# Shaping a nanobody against a PTS sugar transporter subunit IIA

The surface this nanobody covers runs from a loop bearing a phenylalanine, along a helix of mixed aromatic, polar and charged side chains, to the start of another helix. It belongs to the target, PTS sugar transporter subunit IIA from Enterococcaceae.

Target sequence: MRYILIATHSTFASGINESLKLLIGERPEISVIDAYVDESDFTLKMDEFFSEFNSDDEYVVFTDLFGGSVNQKIFSYKNRYEFHLITGFNLPVILEIILYGNQLSISVVEDIIEKCRKELSLVNIESDDTDEENFI

Starting nanobody: EVQLVESGGGLVKPGGSLRLSCAASGFTFSSYHMFWFRQAPGKEREFVSAISKGGIIGYADSVKGRFTISRDNAKNSLYLQMNSLRAEDTAVYYCVTDVYSGDTSNVYWGQGTLVTVSS

Nothing here is measured; every structure and outcome is a computed prediction. Residues are numbered sequentially along each chain, not by an antibody scheme. Each step makes one substitution in the running best, and only improvements are carried forward.

## 1. D103N

Does D103N, in the binder's CDR3, impair binding to the target?

Yes, predicted binding is impaired. D103 rests against target S105, whereas the asparagine cannot be placed with confidence. The side chains are similar in size, so the lost negative charge may matter, though no reliable contacts confirm this.

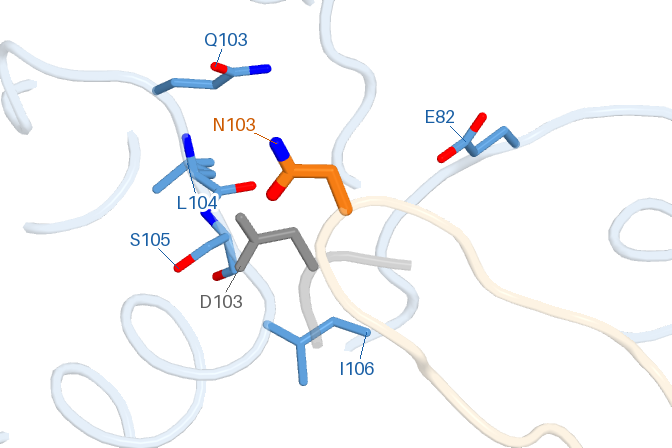
D103N near target E82, S105 and I106, with the old side chain in gray, the new one in orange and target residues in blue. Throughout, dashed lines are the polar contacts of just the one model drawn; the description keeps to bonds found in a majority of the models.

## 2. D103E

Does D103E compromise binding relative to the running best?

No, it is predicted to roughly match it, so D103 stays. Glutamate lies against target S105 just as aspartate does. Together with the asparagine result, this suggests that charge matters more than length here.

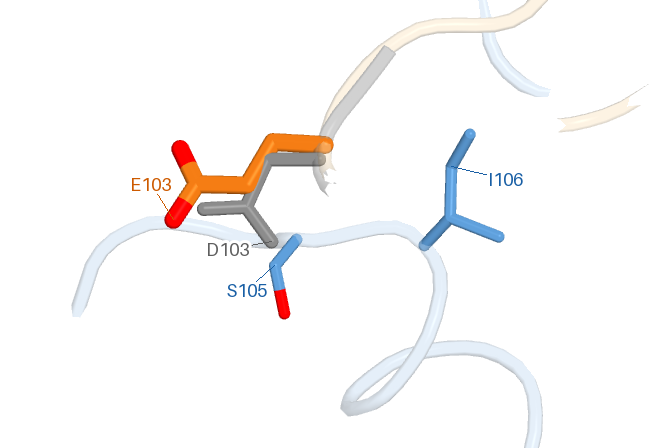
D103E beside target S105 and I106.

## 3. F35Y

In which direction does F35Y, in CDR1, push binding?

Sharply upward in the prediction, and Y35 joins the running best. Both rings pack against F75 on the target helix, so the contacts do not explain the gain. Tyrosine's hydroxyl may suit a partly polar environment or help position the ring.

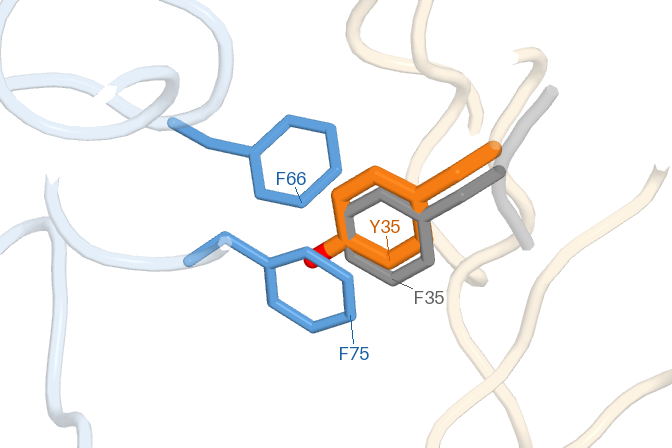
F35Y with target F66 and F75.

## 4. D98E

Would the D98E variant, altered in CDR3, hurt the binder's grip on the target?

No, it is expected to improve it, and E98 is carried forward. Aspartate touches target F75 and forms a salt bridge with target K78. Glutamate keeps the bridge but packs against K78 instead of F75. Its extra methylene plausibly lets it meet the lysine more comfortably.

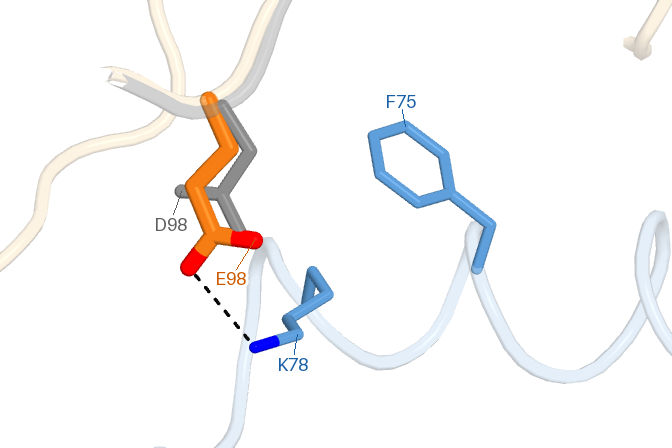
D98E with target F75 and K78.

## 5. Y35F

Does reverting with Y35F make the binder–target association less stable?

Yes, the modelled association becomes less stable, and Y35 stays. Phenylalanine keeps the contact with target F75 and also reaches target F66, yet fares worse. The hydroxyl appears to be worth more than that extra packing.

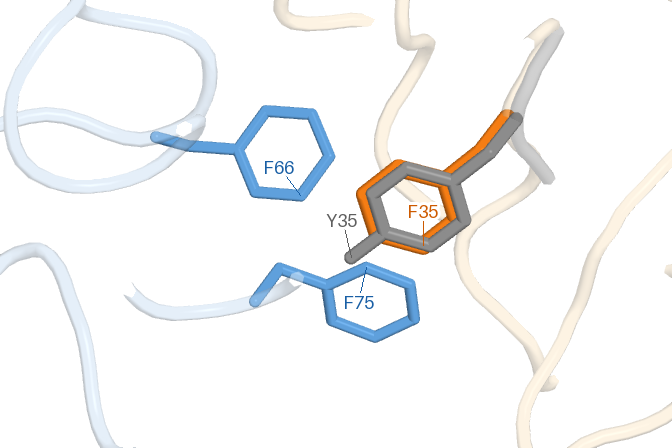
Y35F beside target F66 and F75.

## 6. N106A

Does N106A, in the binder's CDR3, impair binding?

No; predicted binding is left about intact, and the asparagine is retained. Neither side chain makes a lasting contact with the target, which probably explains why the amide can go at little cost.

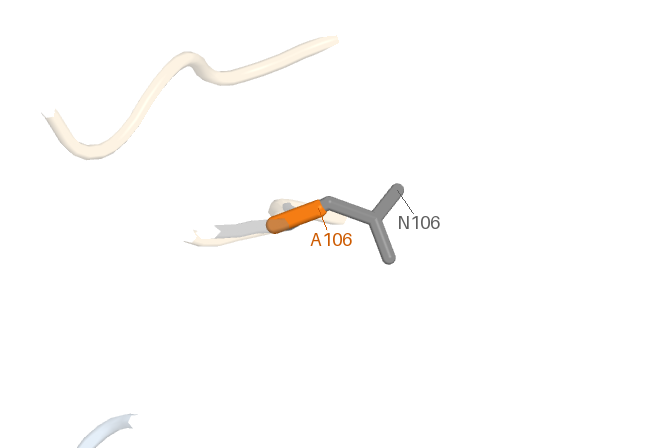
N106A in the binder, with no target residue near enough to be drawn.

## 7. H33Y

Does H33Y, in CDR1, compromise binding relative to the running best?

Yes, it severely compromises predicted binding. Both histidine and tyrosine lie against target F66, and the variant even gains a hydrogen bond from binder D103 to target S105. These contacts do not account for the loss; perhaps the larger ring fits less well beside the target loop.

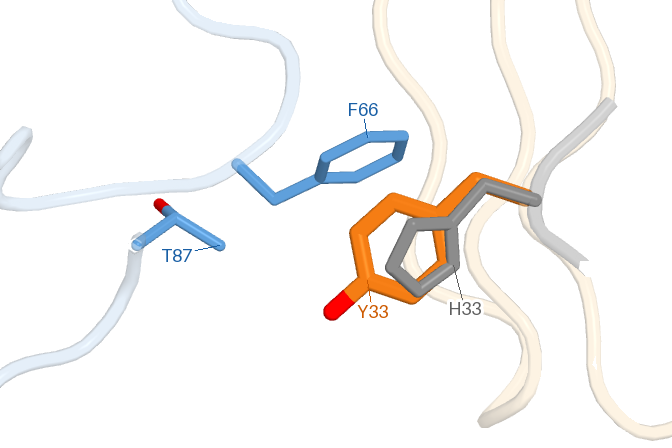
H33Y with target F66 and T87.

## 8. G58R

Which way does G58R, in CDR2, move binding?

Steeply downward, by prediction. Glycine only grazes target G67, while arginine packs against it and hydrogen-bonds to the backbone of target F66. Binder V96 also settles onto target F75, but the backbone hydrogen bond linking binder Y59 to target Q72 disappears. A long side chain where there was none probably shifts this stretch of CDR2.

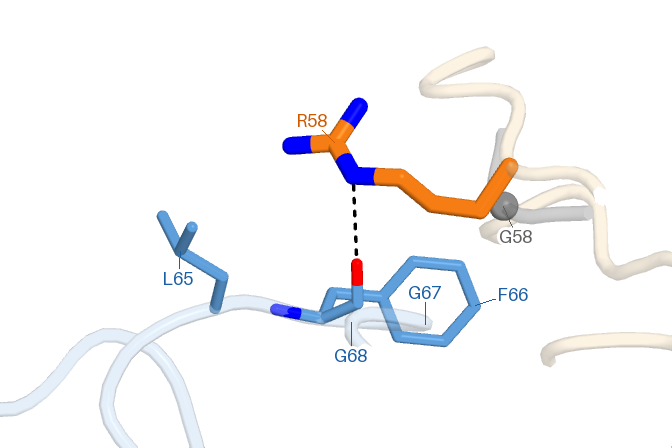
G58R beside target L65, F66, G67 and G68.

## 9. V96T

Would V96T, at the base of CDR3, hurt the binder's grip?

Yes, it is expected to weaken binding greatly. Valine and threonine each only brush target F75, so direct contacts offer no explanation. Their shapes are nearly alike, which suggests that a hydroxyl is poorly accommodated where valine has a methyl group.

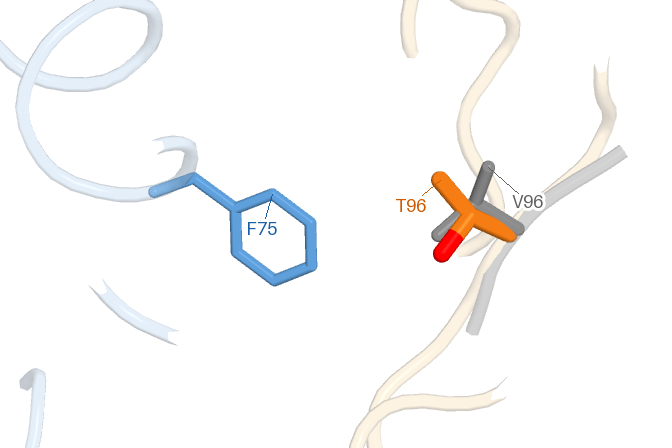
V96T near target F75.

## 10. S105Y

Does S105Y, in the binder's CDR3, make the association less stable?

No, the computed association becomes more stable, and Y105 enters the running best. The serine scarcely reaches target I106, whereas tyrosine lies against target F83, H84 and I106 and hydrogen-bonds to H84. A large ring with a polar tip seems well matched to this mixed patch. Elsewhere, binder E98 gains packing against target F75, and binder Y100 gains a hydrogen bond to target E110.

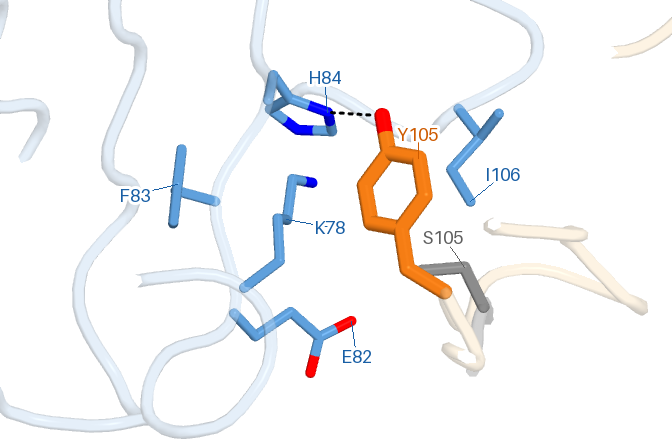
Binder substitution S105Y among target K78, E82, F83, H84 and I106.

## 11. I56V

Does I56V, in CDR2, impair binding to the target?

No; modelled binding is essentially unchanged, and I56 stays. Valine is one carbon smaller but still meets target F66, so either branched hydrophobic side chain appears sufficient.

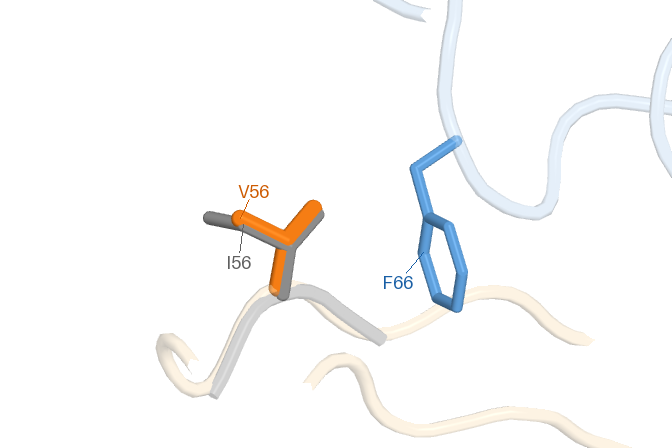
I56V next to target F66.

## 12. S52D

Does S52D, in CDR2, compromise binding compared with the running best?

Yes, the prediction is that it does. Serine and aspartate both sit against target F66. The likely cost is a negative charge beside a nonpolar ring, where a carboxylate sheds water with little in return.

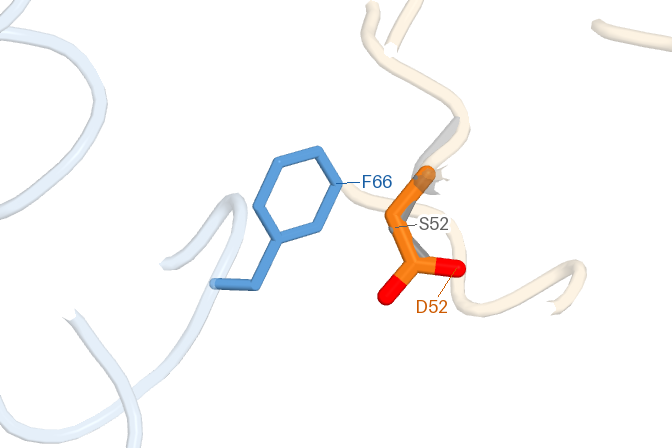
S52D next to target F66.

## 13. H33I

In which direction does H33I push binding?

Far downward in the model. Isoleucine keeps the contact with target F66, and binder Y105 gains one with target E82, so the contacts leave the drop unexplained. With aromatic and aliphatic replacements both faring badly, histidine's compact, polar ring may be what this position needs.

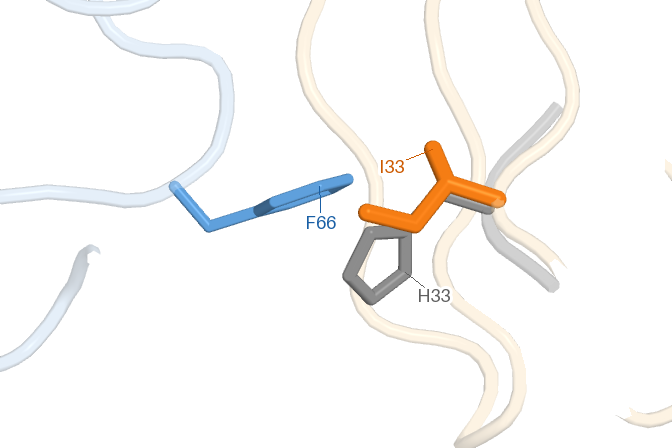
H33I beside target F66.

## 14. A50V

Would A50V, in CDR2, loosen the binder's hold on the target?

No, binding is expected to hold steady, and A50 is kept. Alanine and valine both touch target F66. There seems to be room for the added methyl groups, but no clear reward for them.

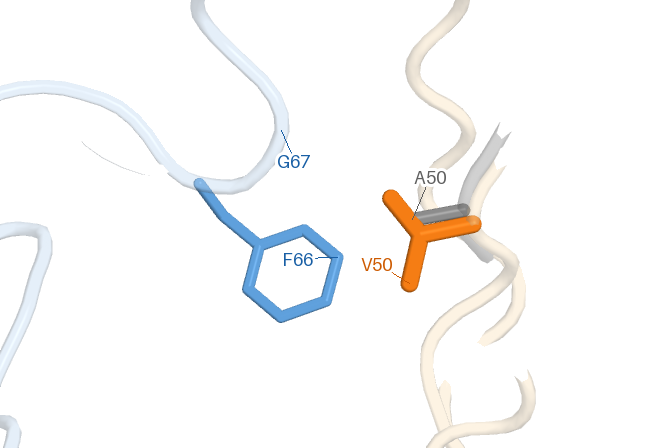
A50V with target F66 and G67.

## 15. T104R

Does T104R, in CDR3, destabilize the association?

No, predicted stability is about the same, so T104 remains. Both side chains make only glancing contact with target E82 and I106. Arginine could in principle pair with that glutamate, but no salt bridge appears.

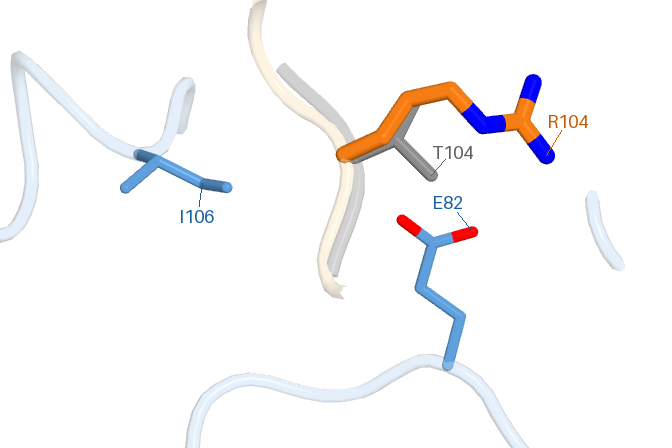
T104R near target E82 and I106.

## 16. Y35F

Does Y35F impair binding now that the binder carries Y105?

Yes, predicted binding is greatly impaired. Phenylalanine again touches target F66 as well as F75, and this time binder D103 loses its packing against target S105. The preference for tyrosine thus holds in each background tried, possibly because its hydroxyl helps organize the binder's own loops.

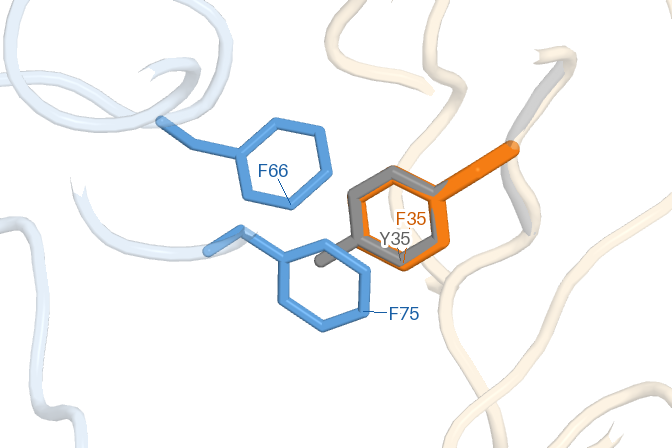
Y35F with target F66 and F75.

## 17. G58R

Does G58R compromise binding relative to the present running best?

Yes, computed binding again suffers heavily. Where glycine skims target G67, arginine presses on it and hydrogen-bonds to the target F66 backbone. The bond between binder Y59 and target Q72 is lost once more, now along with the hydrogen bond from binder W109 to target N79. The binder appears to shift to make room, giving up more than it gains.

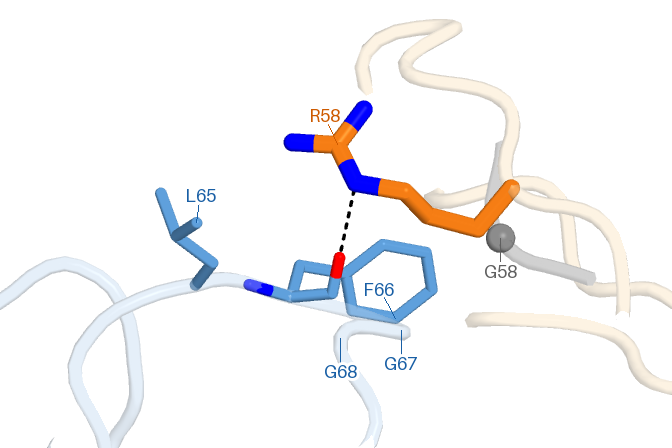
G58R alongside target L65, F66, G67 and G68.

## 18. E98Y

Which way does E98Y push binding?

Strongly downward, according to the prediction. Tyrosine still packs against target F75 and K78 but cannot form glutamate's salt bridge with the lysine. Binder V107 also comes away from K78, and binder W109 loses its hydrogen bond to target N79. Lost charge and added bulk probably both contribute.

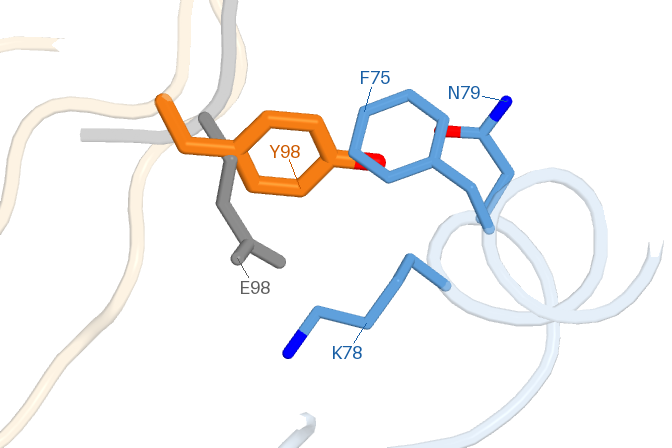
E98Y with target F75, K78 and N79.

## The best design and what the target favors

The best design overall carries F35Y, D98E and S105Y. It is predicted to bind far better than the starting nanobody, and its interface is modelled with confidence.

Final nanobody: EVQLVESGGGLVKPGGSLRLSCAASGFTFSSYHMYWFRQAPGKEREFVSAISKGGIIGYADSVKGRFTISRDNAKNSLYLQMNSLRAEDTAVYYCVTEVYSGDTYNVYWGQGTLVTVSS

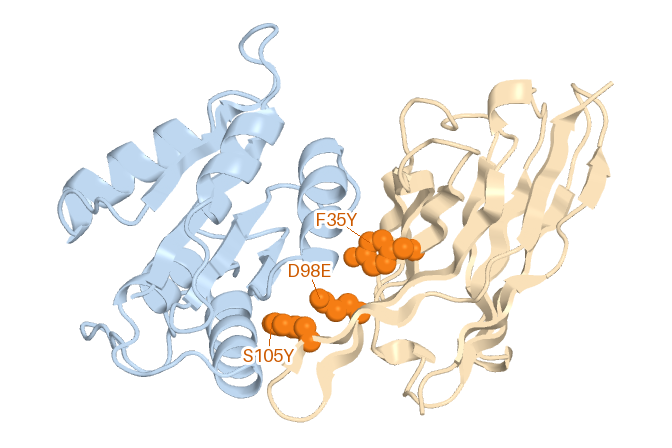
The whole final complex, with the target in pale blue, the binder in pale orange and the side chains changed by F35Y, D98E and S105Y as orange spheres.

Along the target helix, the predictions favor aromatic rings against F75, supplied by binder Y35 and F37, with tyrosine preferred to phenylalanine at 35. Target K78 is best met by an acid at binder position 98, glutamate ahead of aspartate, with binder V107 alongside. Binder F47 and Y59 engage target Q72, and binder W109 hydrogen-bonds to target N79.

Around target F66, the predictions favor histidine at binder position 33, an uncharged serine at 52, and aliphatic side chains at 50 and 56, where small changes in size are tolerated. The patch formed by target F83, H84 and I106 rewards a tyrosine at binder position 105. Nearby, binder Y100 hydrogen-bonds to target E110, and binder position 103 seems to prefer an acid; in the final model its aspartate hydrogen-bonds to the backbone of target I106.

In the binder, the predictions argue against arginine in place of G58, threonine in place of V96, a negative charge at 52, tyrosine or isoleucine at 33, and removing the charge at 98 or 103. Added contacts alone are a poor guide on this surface: several variants gain them and are still predicted to bind less well.